# Designing a minibinder against a LytTR domain protein

The target is a LytTR family transcriptional regulator DNA-binding domain-containing protein from Prolixibacteraceae.

Target sequence: MNANRMQMHESKLILSTPNYFHIVELDDIIICETTTDMKTTVCLKGGQKLCVDIPLKVIRNKIERADFFQPQDNCLVNGQYVSKVQCIQELEILLVNGQRVLVSPERKEEVRHFLKKVTRIQI

Starting binder: SNAYLEYFLGMSPTSLYYMLRTKYRNAERAGKPAATVAVLRTATAVAKAMKKKDKAEARRHLERLEREARGSPRFRRLARVLRAVVEKHFQ

Modelled complex:
């Protein structure tokens, strides 16, 4: 049980791979995306991608940051890296790494509310 | 291969549609080869037809997807998985 080190984890996340542990600053995470129920790709600042055998929901539950949100069931976004939002018929988020993520219909209102509260993005 | 099937089978048609449409649009924006963009566009259309509960449309798009995927083992696998998903969904 690693519970003893959890308070040091508030700014860091430990990601186990078969070869080694990655210690990741939460502020370095742009987006986490599920590929299977058992694996997640974590995209970092600087272009590095980690593929980890940890379900997205486990990662989400360890990240207790108000600026992380889910535009789709299969991805978790760090709101710090949202650079543009399109609100025509569909809500779509552009991230600083060039990725775009459509917001699923059932999450539209909560994501709109979140983005207004962050106030980085107007309309 | 089994993990791919279970992953796709566990998604609602709406979730599947938004995931595939996101991948399609990102491939298009990134200037990926036209064949890659076409496969993702057609896969998205399969999910859209499932969302609409239109079995005939889903099968038409599956047939097109299978033709477009012929030259790529990765995309042939995607087509096989989506056929299984459609068959289970419409039962």
């Amino acid at each position: 049980m690693n519970a003893n080190r959890m308070q040091m984890h508030e700014s860091k996340l430990i990601l186990s791979t078969p070869n080694y542990f990655h210690i990741v600053e939460l502020d370095d995470i742009i987006i986490c995306e599920t590929t299977t129920d058992m694996k997640t790709t974590v995209c970092l600042k600087g272009g590095q991608k980690l593929c980890v055998d940890i379900p997205l929901k486990v990662i989400r539950n360890k990240i207790e940051r108000a600026d992380f949100f889910q535009p789709q069931d299969n991805c978790l976004v760090n709101g710090q890296y949202v650079s543009k939002v399109q609100c025509i018929q569909e809500l779509e988020i552009l991230l600083v790494n060039g990725q775009r993520v459509l917001v699923s219909p059932e999450r539209k209102e909560e994501v709109r509310h979140f983005l207004k509260k962050v106030t980085r993005i107007q309309i | 291969s089994n993990a791919y099937l279970e992953y796709f089978l566990g998604m609602s048609p709406t979730s599947l549609y938004y995931m595939l449409r996101t991948k399609y649009r990102n491939a298009e924006r990134a200037g990926k080869p036209a064949a890659t963009v076409a496969v993702l566009r057609t896969a998205t259309a399969v999910a859209k037809a499932m969302k609409k509960k239109d079995k005939a449309e889903a099968r038409r798009h599956l047939e097109r997807l299978e033709r477009e995927a012929r030259g790529s083992p990765r995309f042939r696998r995607l087509a096989r998985v989506l056929r299984a998903v459609v068959e289970k969904h419409f039962q």

All structures, and all verdicts on whether binding rises, falls or holds, are computed rather than measured.

## Binder helices 1 and 2 and the target's loops

Problem: Does Y7F+Y18K weaken or strengthen the starting binder's predicted grip?

Solution: It greatly weakens the predicted grip, so the starting design remains the baseline, the best so far. Binder Y7 in helix 1 hydrogen-bonds to the backbone of target T34, while Y18 in helix 2 bonds to target Q72 and E90 and lies along L102 to P105. The candidate has no reliable modelled pose, and neither substitution can be blamed alone.

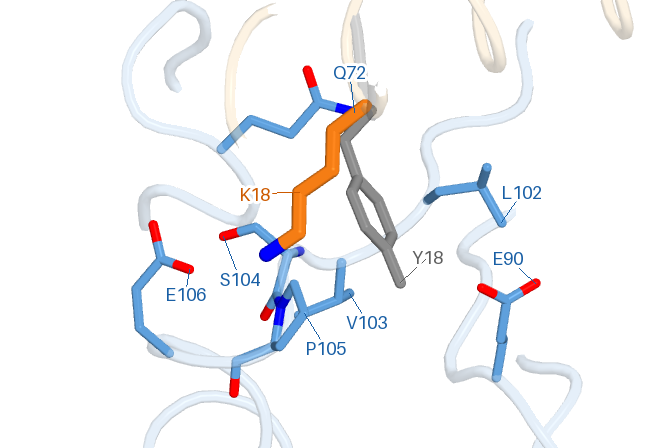
Y18K overlaid on the baseline pose near target Q72, E90 and L102 to E106, with the old side chain gray, the new one orange and target residues blue. Here and below, any dashes link polar atoms that lie close in one sampled model; some don't hold up in repeat predictions, and the text doesn't count them.

Problem: Is L20F favourable or unfavourable for predicted binding?

Solution: Favourable in the model, and it becomes the baseline. In helix 2, L20 has no stable target contact, whereas F20 grazes target T36, and binder R74 now rests against target D37. The larger ring may help seat the binder beside this loop.

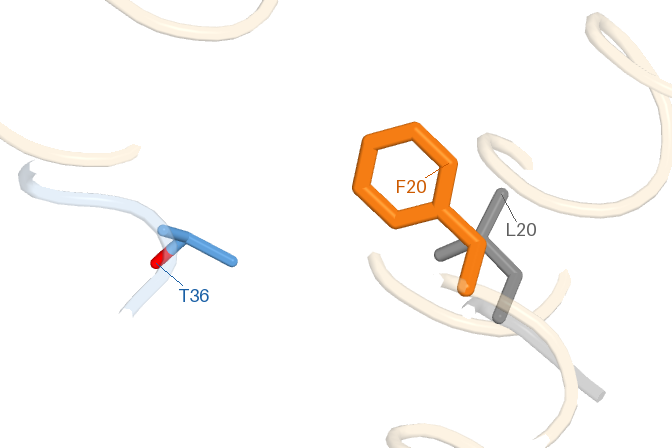
L20F beside target T36.

Problem: How is the Y4F candidate expected to bind compared with the baseline?

Solution: It is expected to bind about as well, and Y4 stays. Phenylalanine keeps this helix 1 position against target T36, D37 and M38 but cannot hydrogen-bond to the T36 backbone. Binder R29 also loses its salt bridge to target E92. Neither bond appears essential here.

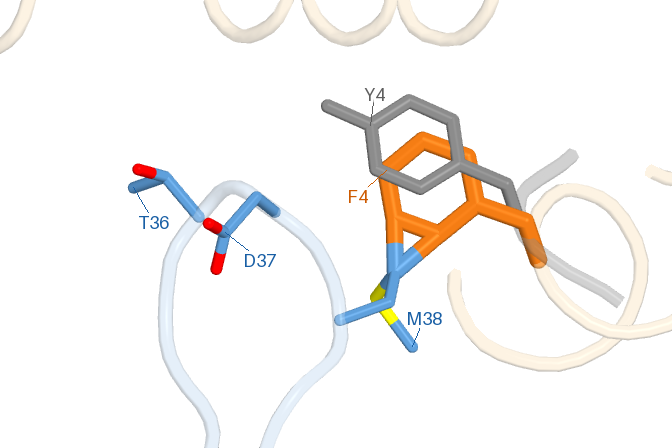
Y4F with target T36, D37 and M38.

Problem: Does M19V disrupt the modelled association?

Solution: Yes, predicted association weakens, and M19 stays. Both side chains touch target N74 from helix 2, while a hydrogen bond to target E106 passes from binder S15 to S12. Short, branched valine may fill the space less well or suit the helix less.

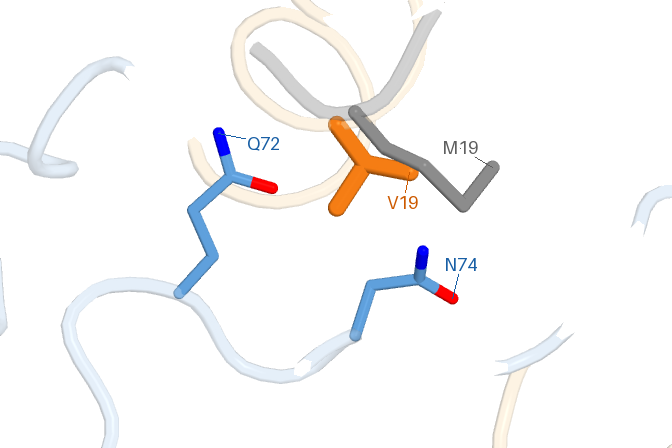
M19V with target Q72 and N74.

Problem: Does Y4W+R21M+R25N loosen or tighten the predicted grip?

Solution: Neither; the predicted grip is essentially unchanged, and the baseline stands. Binder W4 trades target T36 and D37 for T34, K39 and P55, and hydrogen-bonds to D53 and the M38 backbone. In helix 2, M21 still leans on target L102, but the salt bridges from R21 and R25 to target E90 and E92 disappear. Gains and losses may cancel, or each may be small.

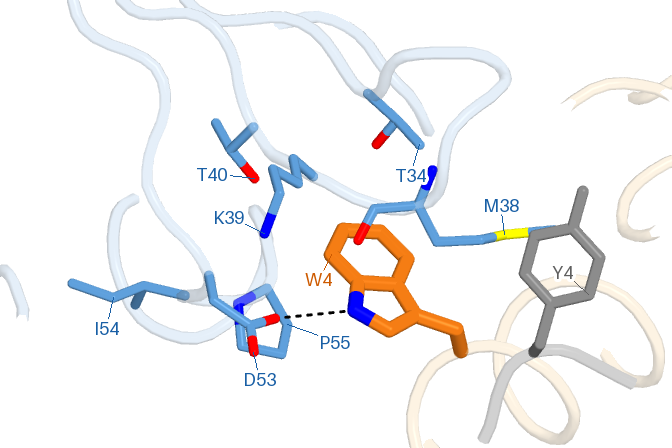
Y4W among target T34, M38, K39, D53 and P55.

Problem: State whether Y24W+K51M is favourable or unfavourable for computed binding.

Solution: It is predicted to be favourable, and both substitutions enter the baseline. Neither position, in helices 2 and 3 respectively, has a lasting target contact before or after, and binder R25 and R29 lose salt bridges to target E92. The contacts do not explain the gain.

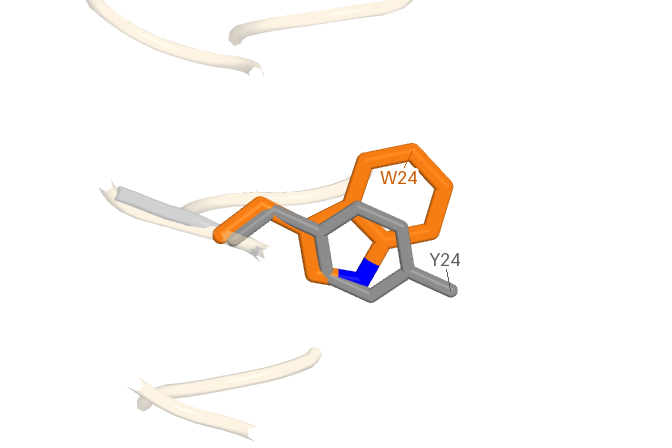
Y24W, with no target residue near enough to draw.

Problem: How does F8Y compare with the baseline in modelled binding?

Solution: It is predicted to bind more tightly and is carried forward. In helix 1, F8 has no regular target contact, while Y8 hydrogen-bonds to the backbone of target T36. Since tyrosine adds only a hydroxyl, that bond is the likely reason.

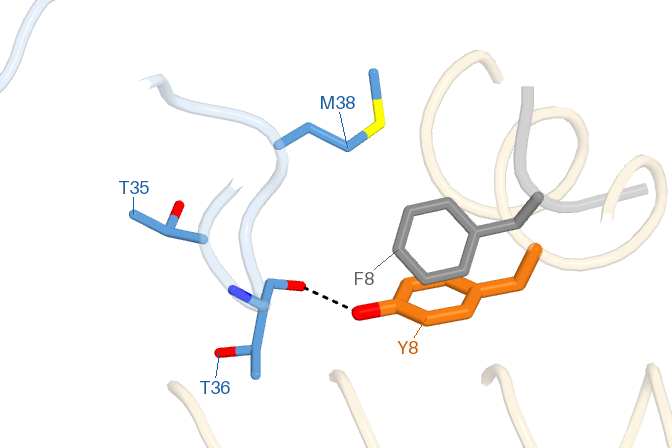
F8Y near target T35, T36 and M38.

## Binder helix 2 and the target's strands

Problem: Is Y8N+Y18T+R29D expected to disrupt association?

Solution: Yes, modelled association suffers badly, and the baseline stands. Binder N8 touches target M38 but lacks the bond to T36. T18 gives up target E90, V103 and P105, and binder Y4 and Y7 lose contacts too. D29, in helix 2, pairs with target R100 instead of E92. That charge match apparently cannot offset the losses, although the three effects are not separable.

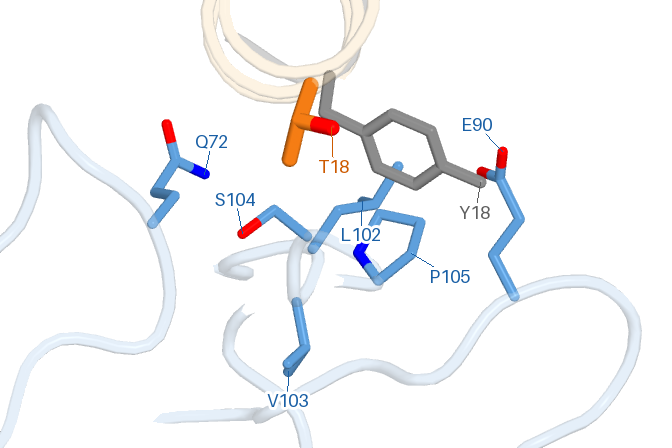
Y18T with target Q72, E90 and L102 to P105.

Problem: Does N26M+R74N strengthen or weaken the computed grip?

Solution: It weakens the computed grip sharply and is dropped. In the baseline, N26 in helix 2 touches target Q99 and hydrogen-bonds to the R100 backbone, and R74 in helix 5 meets target D37. The candidate cannot be placed with confidence. Losing the asparagine's amide is a plausible cause, but R74N may contribute.

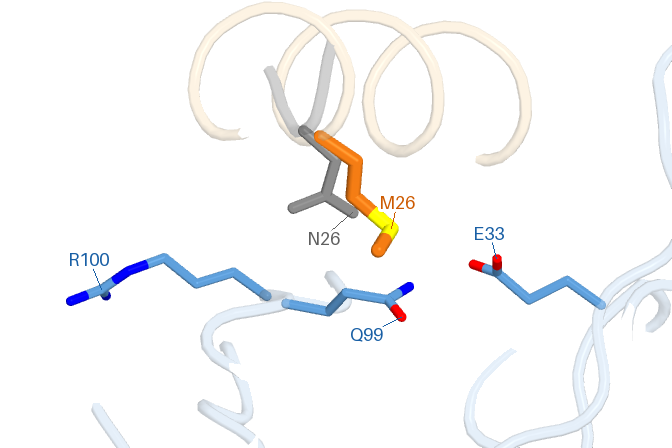
N26M overlaid on the baseline pose near target E33, Q99 and R100.

Problem: Is R21A predicted to be favourable or unfavourable?

Solution: Unfavourable for predicted binding, so R21 stays. The arginine forms a salt bridge with target E90 and lays its long chain against L102. Alanine loses the bridge and hardly reaches the leucine, so either loss could matter.

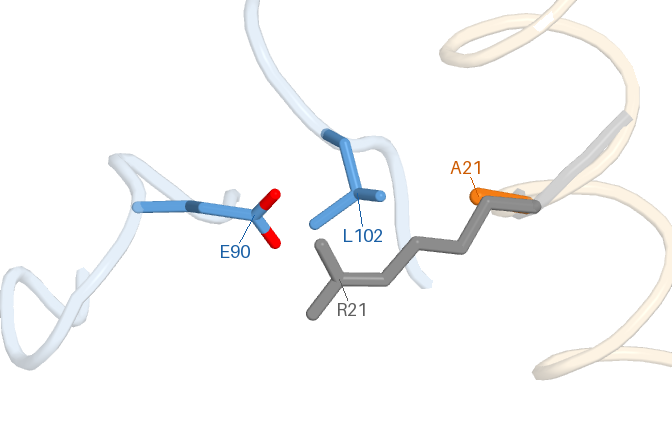
R21A with target E90 and L102.

Problem: Describe the expected binding of F20V relative to the baseline.

Solution: It is expected to bind far more weakly, and F20 stays. The ring's light touch on target T36 vanishes, as do contacts from binder Y8 and K23 to that threonine and from binder T22 to target V101. The ring may matter chiefly by positioning its neighbours.

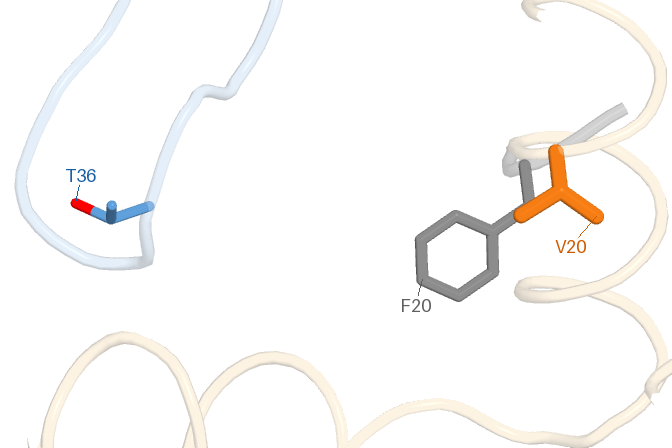
F20V near target T36.

Problem: Does Y8R+R21E+N26V disrupt association in the model?

Solution: Yes, the predicted disruption is severe, and the baseline is kept. No dependable pose emerges. The substitutions remove side chains that bond to the backbones of target T36 and R100, and put a negative charge where binder R21 pairs with target E90. Lost bonds and repulsion could both contribute.

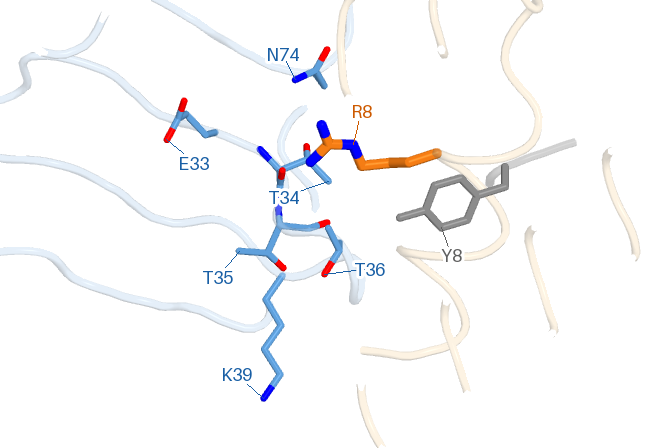
Y8R overlaid on the baseline pose near target E33 to T36, K39 and N74.

Problem: Does R21L weaken or strengthen the modelled grip?

Solution: Neither; the modelled grip is about the same, and R21 stays. Leucine loses the salt bridge to target E90 but still covers L102. Set beside R21A, this suggests that nonpolar contact matters more here than charge.

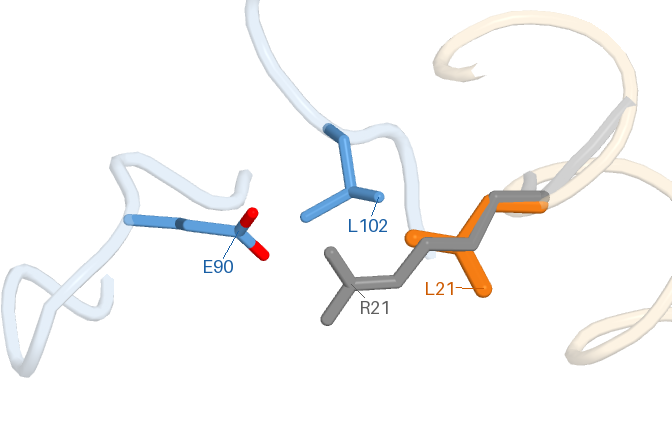
R21L with target E90 and L102.

Problem: Is A3S+R29K favourable or unfavourable for predicted binding?

Solution: Strongly unfavourable in the prediction, so neither substitution is kept. Position 3 in helix 1 only brushes target M38 either way. Binder K29 remains beside the like charge of target R100 without the bridge to E92, and binder T22 loses target V101. Earlier candidates shed that bridge without harm, so the contacts explain this large drop poorly.

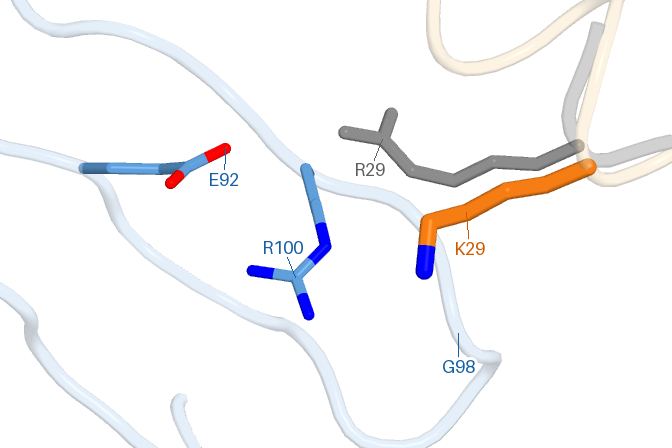
R29K with target E92, G98 and R100.

Problem: How is T22V predicted to bind relative to the baseline?

Solution: Far more weakly, by the computation, and T22 stays. From helix 2, the threonine touches target V101 and hydrogen-bonds to Q72 and the L102 backbone. The candidate has no trustworthy pose. Valine is similar in shape but lacks the hydroxyl, which points to that group as an anchor.

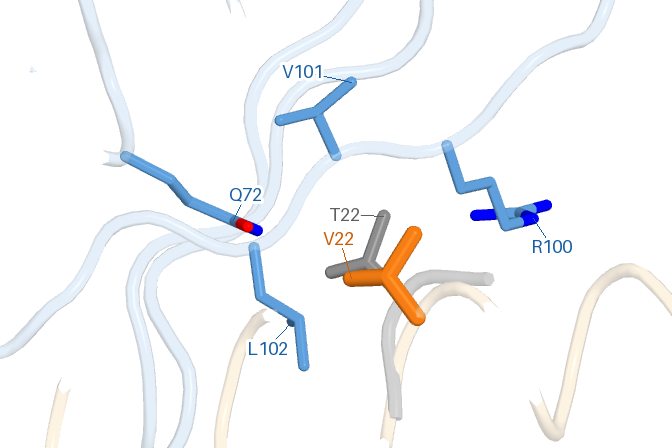
T22V with target Q72, R100, V101 and L102.

## The patch around target T34, T36 and N74

Problem: Does M19H disrupt the predicted association?

Solution: Yes, predicted association falls steeply, and M19 stays. Histidine leaves target N74 and only skims Q72, while binder Y8 and Y18 lose their hydrogen bonds to target T36 and E90. A polar ring may fit poorly here and unsettle both helices.

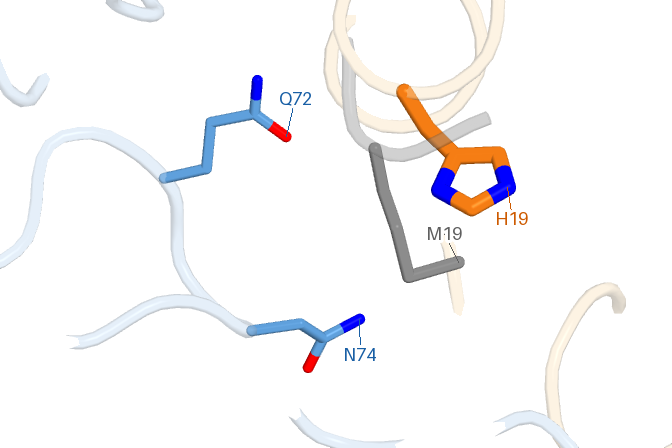
M19H with target Q72 and N74.

Problem: Does K23L tighten or loosen the expected grip?

Solution: It loosens the expected grip, so K23 stays. This helix 2 lysine hydrogen-bonds to the backbone of target T34 and lies against T36. Leucine scarcely reaches T36 and has no side-chain donor, which probably accounts for the decline.

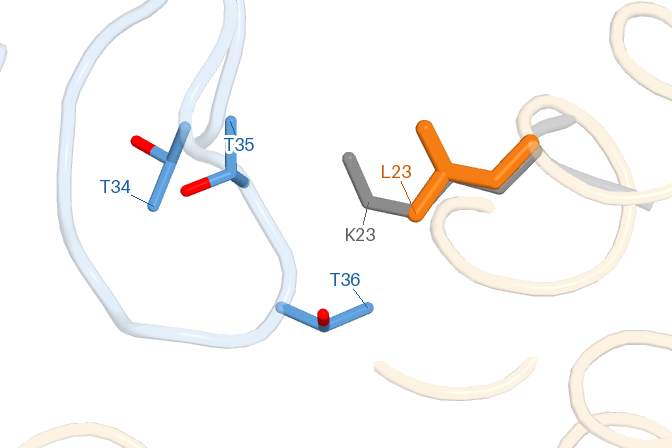
K23L with target T34, T35 and T36.

Problem: State whether Y4L+M19F+R25K is favourable or unfavourable for modelled binding.

Solution: Favourable in the model, and all three join the baseline. Binder L4 keeps target D37 and M38 but loses the bond to T36. Binder F19 retains target N74 and adds T34 and T36, while binder K23 gains target T35. Position 25 has no stable contact either way. The broader packing of F19 is a plausible explanation, but no candidate isolates it.

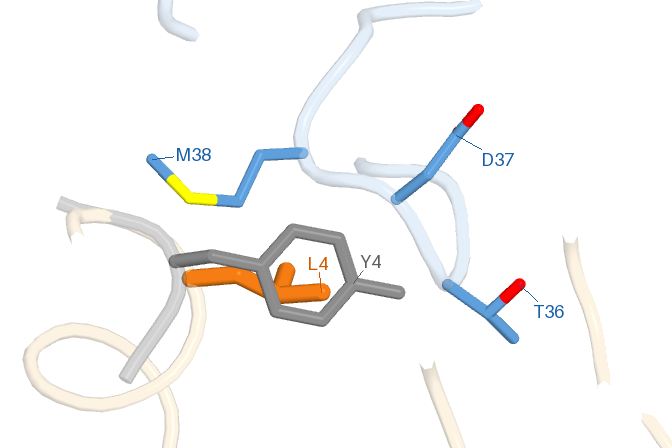
Y4L with target T36, D37 and M38.

Problem: How does F19I+R21K compare with the baseline in computed binding?

Solution: It is computed to bind more weakly and is not kept. Binder K21 preserves the contacts with target E90 and L102, whereas I19 keeps target N74 but exchanges T34 and T36 for Q72. Binder Y7 gains hydrogen bonds, yet Y8 loses its bond to target T36. Removing the ring looks the likelier cause, though R21K may share in it.

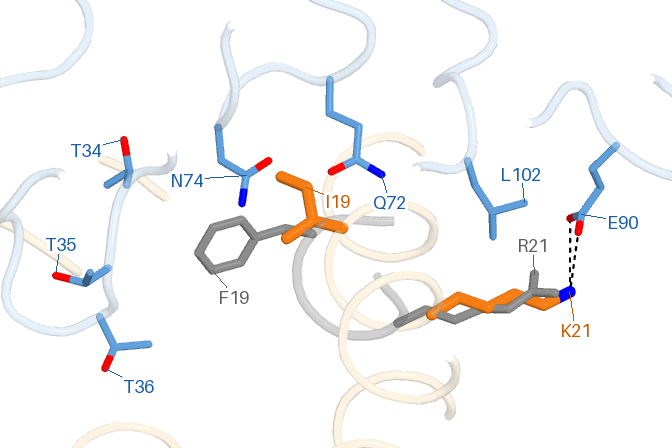
F19I+R21K with target T34 to T36, Q72, N74, E90 and L102.

## The whole interface

The best design carries Y4L+F8Y+M19F+L20F+Y24W+R25K+K51M. It is predicted to bind far better than the starting binder, with a confidently modelled interface.

Final binder: SNALLEYYLGMSPTSLYYFFRTKWKNAERAGKPAATVAVLRTATAVAKAMMKKDKAEARRHLERLEREARGSPRFRRLARVLRAVVEKHFQ

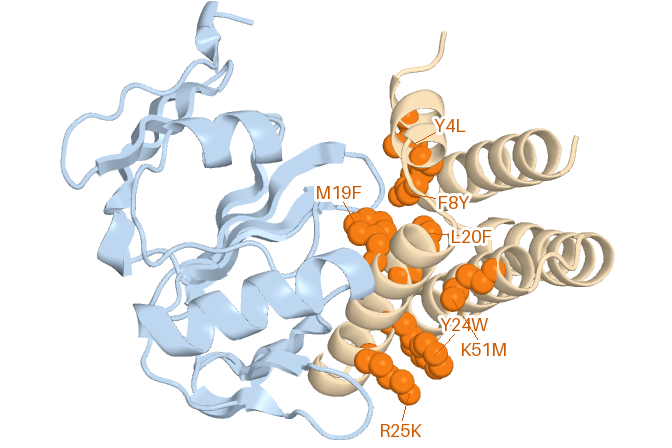
The final complex, with the target pale blue, the binder pale orange and side chains that differ from the start as orange spheres.

The predictions favour a binder whose helix 2 carries the interface, supported by helix 1, with side chains that hydrogen-bond to the target's backbone. Single substitutions support binder Y8, T22 and K23, which reach target T36, L102 and T34 respectively. Binder N26, which bonds to target R100, and Y18, which spans target L102 to P105, also look worth keeping, although they change only in combinations.

The predictions also favour well-placed bulk on the binder: phenylalanine at 20, probably phenylalanine at 19, and a side chain at 21 long enough to cover target L102, charged or not. Position 4 accepts several large hydrophobic residues. W24 and M51 help as a pair for reasons the contacts do not reveal, and R29 is the cautious choice even though individual salt bridges often appear dispensable.

What the predictions disfavour is removing the hydroxyl at binder position 22 or the amine at 23, shrinking 20 to valine or 21 to alanine, and placing valine, histidine or possibly isoleucine at 19.